Q: What chemical problem does this site on CutA, a bacterial divalent-cation tolerance protein, pose for a nanobody?

A: The binder must cover nonpolar side chains on two helices, among charged neighbours, while also meeting polar loops and strands dotted with acids and aromatic rings. All structures and binding outcomes here are computed predictions, not measurements.

Q: The target sequence is: MKAVTLYITCSDETEARAIGKQLLTERLVACINILPAIQSLYWWNDEIQDDSETAFFAKTTEDKVDQIIKRIGELHSYDCPCVVALPIEKGNPAFLDWIVEQTKN

The starting nanobody, our first running best, is: EVQLQASGGGFVQPGGSLRLSCAASGYTGSIKMIGWFRQAPGKEREFVSAILWVDFVLTYYADSVKGRFTISRDNSKNTVYLQMNSLRAEDTATYYCAPARLRPKTFRAEDYAYWGQGTQVTVSS

Folding the sequences together gives this model.
């Protein structure tokens, strides 16, 4: 089983914590790392927006990614939330093994 | 074909309280966020409060109402309430409820078809 990192953005830290805790409780992710304040610049209605958001990384396994994308769509306040997978090419083997262990049911 | 009906408005003195209700008719299983919006005469409709009710609950408030208003949802999930305390003259408006979504700092009502007549709140001595 191969470990991956997900990158997710949320409206604020309260939402990131709520979604992250729910994913942990369901054993869909091994851990969450929250970046409490990011600045997001993006196009919306032909204007560049400049908003504060919260981001978080989630460590999980490849076989869980599609389920997590679906769950975040169900839990998230956004209509089109950012949820993307970032492959882990190399890492501390003990940590990668730990990710696999924590995402077993 | 969900219709959200706001009720519970009335006349109240400054500093008083009112509780608004937003009742759903029809199937509501896909609605995860309901918002309150208000419109005073001659002004644009503005966001007041929202509740996201999924496997957890999150609540949101406009700065002008934080600490005075509380949004909640009943156990049946068919009714959302807005408890309005410490009312001020500037809270005078027609209040509406609608399905809502958030695009980073902007709460949006879903489709327009269910705005209805709203419920009038008048704060006056």

How are residues named?

A: Numbering runs sequentially along each chain, without an antibody scheme. Every swap is in the binder, and the residues it contacts are the target's.

Q: In CDR2, L52 rests against target S77. Does L52V bring stronger predicted binding than the running best?

A: No, predicted binding weakens greatly, and no reliable pose emerges. Valine may be too short to reach S77.

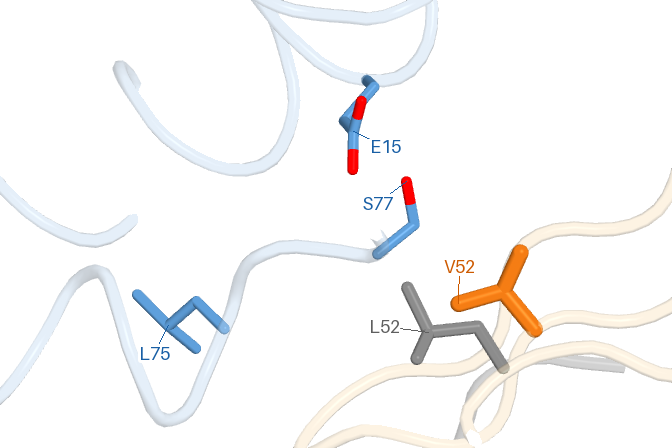
L52V near target E15, L75 and S77, with the old side chain gray, the new one orange and target residues blue. Each close-up shows one of several predicted models, with close polar atoms joined by dashes; only those that persist from model to model count as bonds in the text.

Q: D55, also in CDR2, touches target Q22 and L75 and forms a salt bridge with R71, but lies near the like-charged E26. True or false: D55Y binds about as well as the running best?

A: False; it is predicted to bind far worse, with no dependable pose. Losing the salt bridge probably outweighs any relief from repulsion.

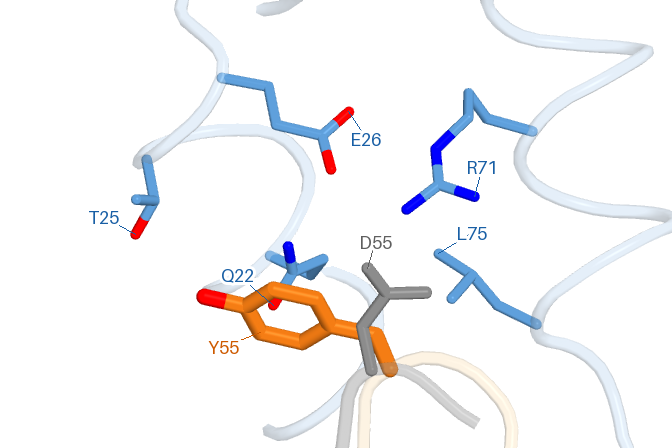
D55Y laid onto the earlier pose, near target Q22, E26, R71 and L75.

Q: L58 in CDR2 leans on target E15. Would L58A hurt the binder's grip?

A: Yes, the predicted grip weakens sharply, and the pose is uncertain. Alanine likely leaves the carbon stretch of E15 uncovered.

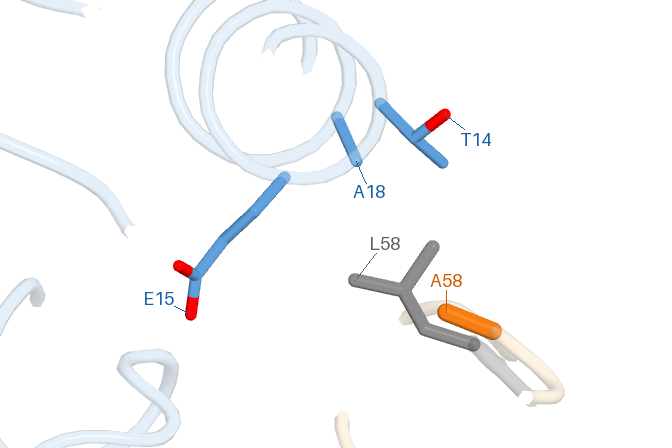
L58A near target T14, E15 and A18.

Q: In CDR3, L102 touches target S77 and Y78 and shares a backbone hydrogen bond with S77, while R108 lies against W44. Do L102K and R108Y together strengthen binding?

A: Yes, stronger binding is predicted, and this candidate becomes the running best. K102 loses the backbone bond but adds contact with S11, Y108 trades W44 for a hydrogen bond to D79, and binder M33 leaves S77. Both new side chains plausibly suit this polar surface, but neither can be credited alone.

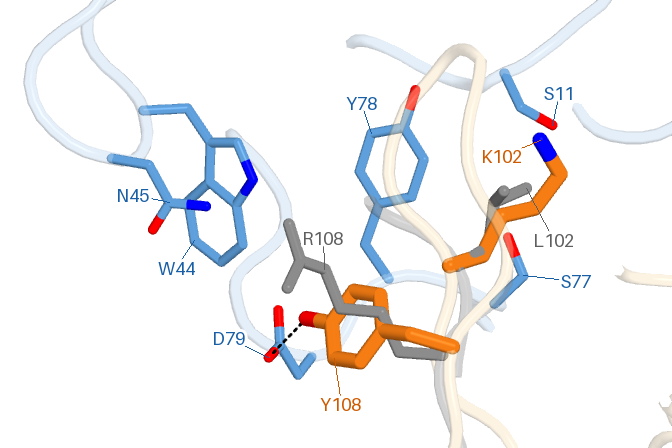
L102K and R108Y near target S11, W44, S77, Y78 and D79.

Q: F56 in CDR2 sits on target A18, I19, Q22 and L75. Is it true that F56Y leaves binding about equal?

A: No, the variant is predicted to bind worse. Tyrosine gains a hydrogen bond to the L75 backbone and loses Q22. Its hydroxyl may fit poorly in this largely nonpolar patch.

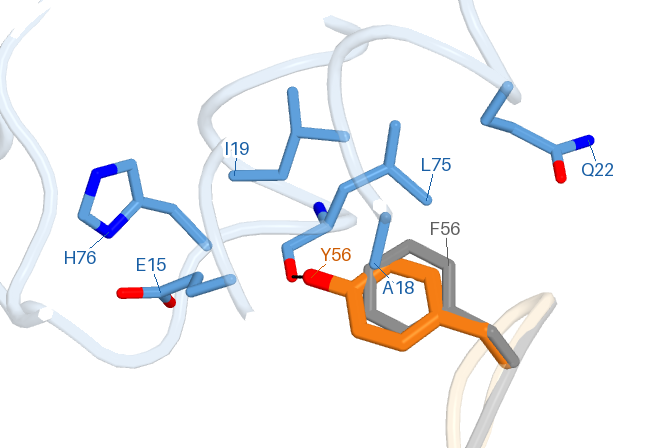
F56Y near target A18, I19, Q22 and L75.

Q: Nearby, V54 touches target L75. Would V54W loosen the hold?

A: Yes, the modelled hold is far weaker, with no trustworthy pose. Tryptophan is probably too bulky here.

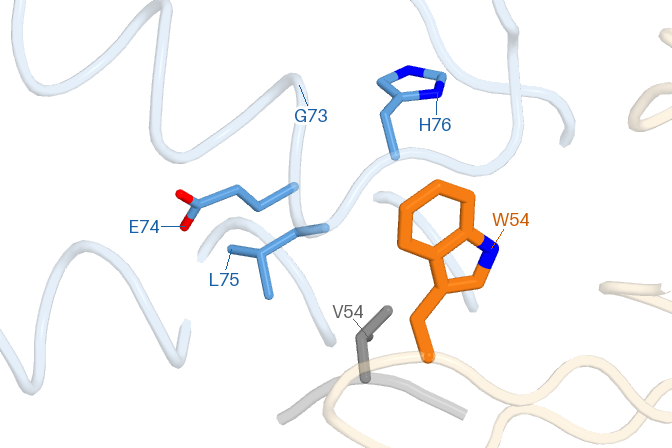
V54W near target G73, E74, L75 and H76.

Q: K102 now contacts target S11, S77 and Y78. Does K102R bind more strongly than the running best?

A: Yes, predicted binding improves, and the swap is carried forward. Arginine hydrogen-bonds to S11 and S77, stays against Y78 and makes a backbone bond with D79. Its guanidinium offers more hydrogen-bond donors than lysine's amine, which likely helps it span the two loops.

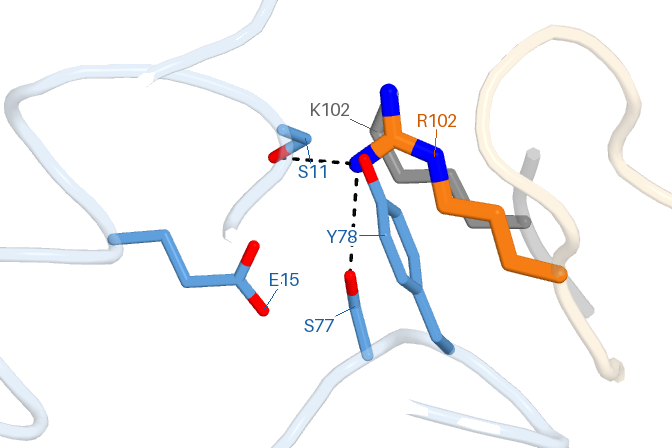
K102R near target S11, S77 and Y78.

Q: F56 now covers target A18, I19 and L75, while R103 in CDR3 touches W44 and pairs with D79. True or false: F56M with R103G binds about equally?

A: False; predicted binding is far worse, and no pose is convincing. A ring and a salt bridge disappear together, so either loss could be responsible.

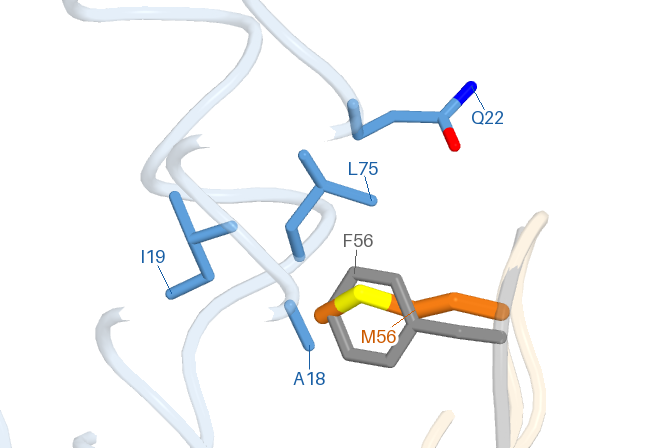
F56M near target A18, I19, Q22 and L75.

Q: L58 lies on target E15 and A18, and Y108 hydrogen-bonds to D79. Would L58F with Y108R hurt the grip?

A: Yes, severely in the prediction, which settles on no firm pose. Phenylalanine may crowd the helix, or the tyrosine's bond may be missed.

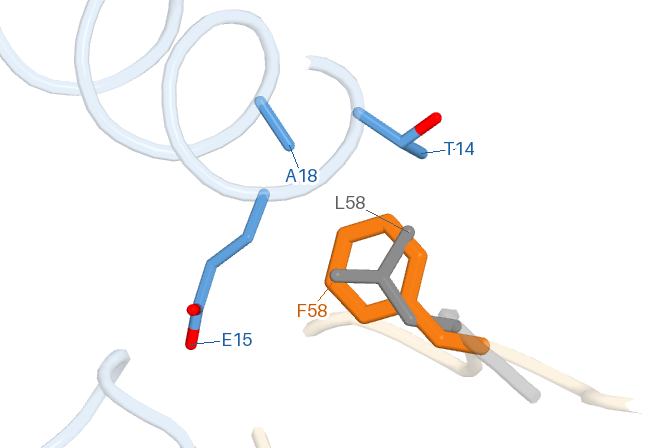
L58F near target T14, E15 and A18.

Q: V54 meets target L75, and F56 meets A18, I19 and L75. Does V54F with F56Y give stronger binding?

A: No, computed binding falls steeply. Both rings touch only A18. Binder L52 loses S77, D55 loses Q22 and R102 loses its bond to S77, although L58 gains T14 and R102 presses on S11. The added bulk seems to displace CDR2.

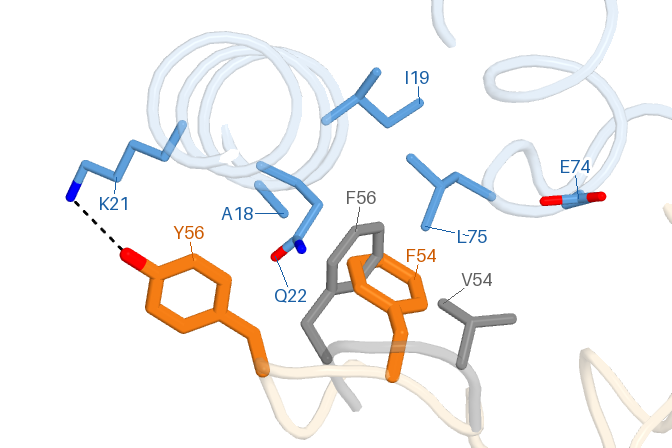
V54F and F56Y near target A18, I19, Q22 and L75.

Q: Again F56 starts on target A18, I19 and L75. Is it true that F56W matches the running best?

A: No, it is predicted to bind worse. Tryptophan keeps those contacts and adds Q22, but binder D55 loses Q22. The larger ring may intrude on its neighbour.

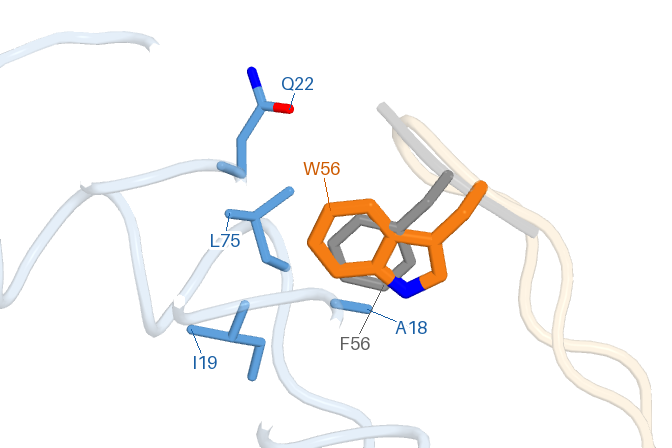
F56W near target A18, I19, Q22 and L75.

Q: P104 in CDR3 rests on target Y42, E53 and Y78. Would P104H weaken the hold?

A: No, it is predicted to improve it, giving a new running best. Histidine touches only Y42, but binder K105 gains hydrogen bonds to the backbone of S11 and S52. Removing proline's constraint may let the loop settle differently.

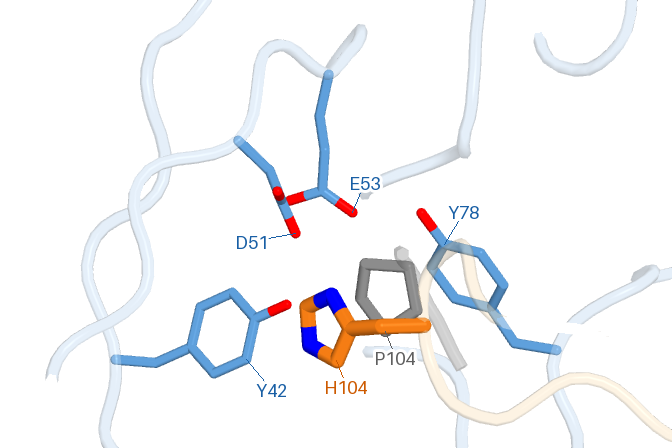
P104H near target Y42, E53 and Y78.

Q: R102 bonds to target S11, S77 and the D79 backbone, and touches Y78. Does R102Y strengthen binding?

A: No, predicted binding weakens greatly. Tyrosine lies against S11, S77 and Y78, but keeps only a backbone hydrogen bond, now to S77. Binder K105 also loses both its bonds. The ring apparently cannot replace arginine's polar network.

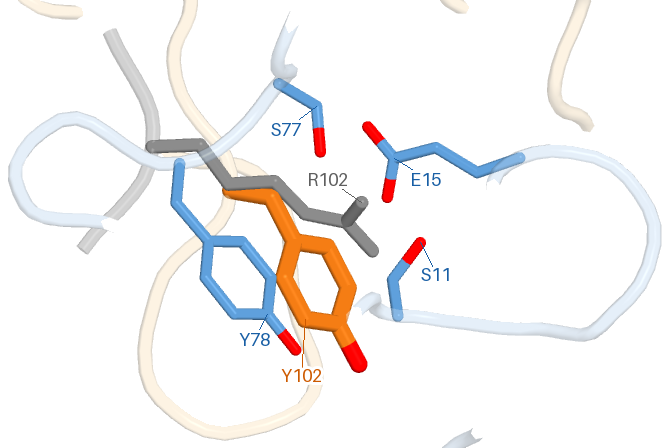
R102Y near target S11, S77 and Y78.

Q: K105 in CDR3 bonds to the backbone of target S11 and S52 and touches S11 and D51. True or false: K105T binds about equally?

A: False; it is expected to bind worse. Threonine touches and hydrogen-bonds to D51 alone, and is probably too short to reach the two backbone sites.

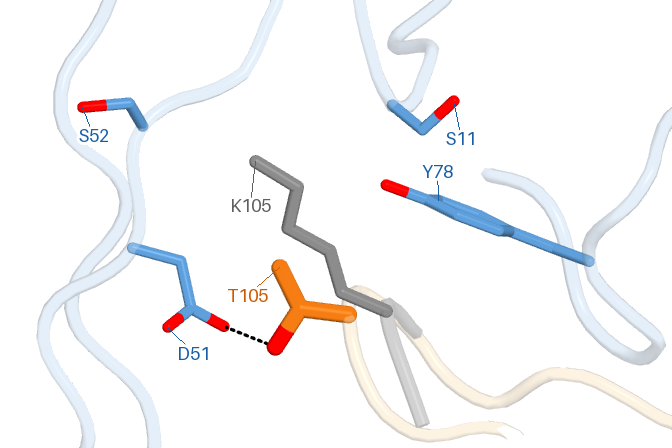
K105T near target S11, D51 and S52.

Q: K32 in CDR1 hydrogen-bonds to the backbone of target G73 and H76. Would K32H hurt the grip?

A: Yes, the predicted loss is large. Histidine only grazes G73, E74 and H76, and binder R102 loses its bond to S77, though H104 gains Y78. Lysine's reach and charge likely suit the carbonyls at this helix end.

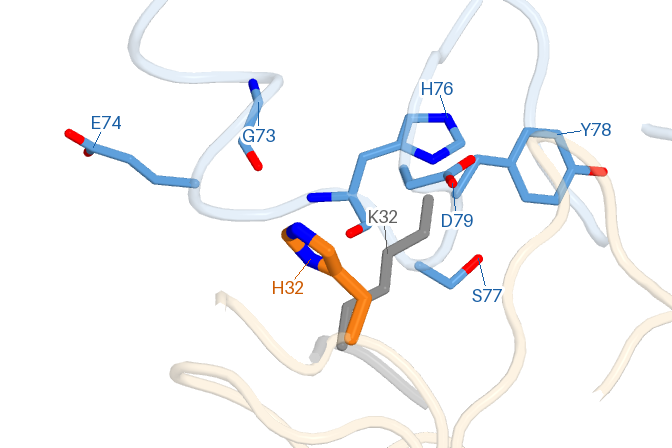
K32H with the old binder laid onto the new pose, near target G73, E74 and H76.

Q: F56 covers target A18, I19 and L75, and Y108 bonds to D79. Does F56L with Y108P bind more strongly?

A: No, modelled binding is much weaker. Leucine keeps the same partners, but proline makes no lasting contact. Binder L52 loses S77 and D55 loses Q22 and L75, while framework Y60 gains a bond to E15. Either swap could have shifted the pose.

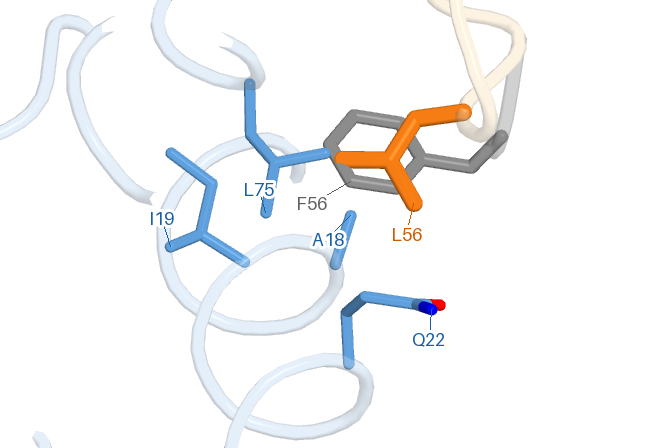
F56L near target A18, I19, Q22 and L75.

Q: D55 still touches target Q22 and L75 and pairs with R71, near E26. With CDR3 now altered, is it true that D55Y matches the running best?

A: No, it is predicted to bind far worse. Tyrosine touches Q22, R71 and L75 and hydrogen-bonds to Q22 and R71, and binder H104 gains a bond to W44. However, the salt bridges to R71 and from binder R103 to D79 both vanish, and neutral contacts seem unable to compensate.

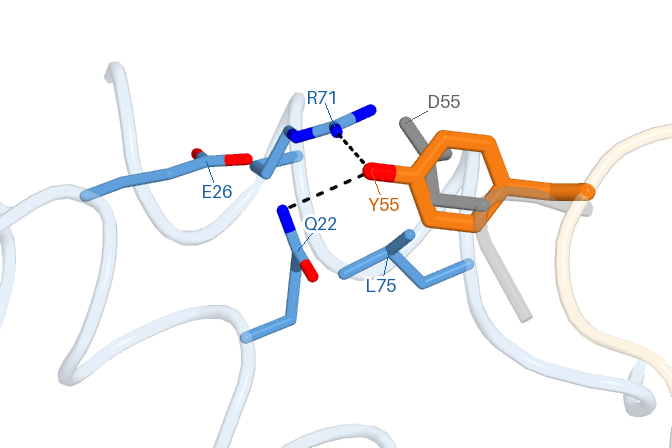
D55Y with the old binder laid onto the new pose, near target Q22, E26, R71 and L75.

Q: Which design is best overall?

A: The one carrying L102R, P104H and R108Y, which has a confidently modelled interface and is predicted to bind far better than the start.

Its sequence is: EVQLQASGGGFVQPGGSLRLSCAASGYTGSIKMIGWFRQAPGKEREFVSAILWVDFVLTYYADSVKGRFTISRDNSKNTVYLQMNSLRAEDTATYYCAPARRRHKTFYAEDYAYWGQGTQVTVSS

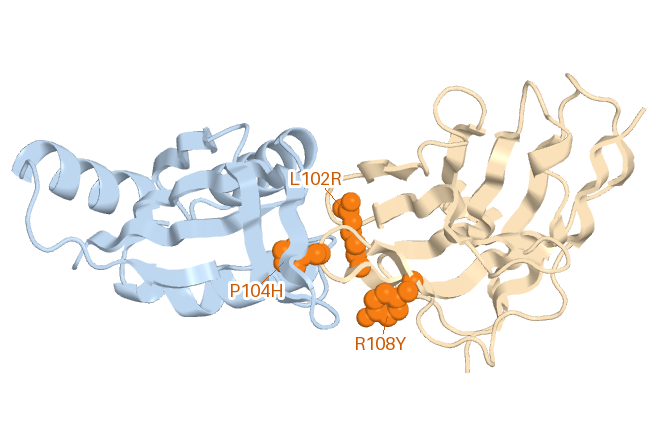
The final complex, with the target pale blue, the binder pale orange and side chains that differ from the start as orange spheres.

Q: What does this target want from a binder?

A: On the helices, the predictions favor closely fitted nonpolar side chains in CDR2: V54 on target L75, F56 on A18, I19 and L75, and L58 on E15 and A18. Beside them, they favor leucine at 52 against S77 and aspartate at 55 opposite R71.

Elsewhere they favor long, positive hydrogen-bond donors: K32 for the target backbone at G73 and H76, R102 for S11 and S77, and K105 for the backbone at S11 and S52. Histidine is preferred to proline at 104. Binder R101, R103 and Y108 converge on target D79, though their separate contributions are untested.

The predictions argue against shortening L52 or L58, enlarging V54 or F56, removing the charge at 55, or replacing those long donors with rings or short side chains, even where the replacement makes new contacts.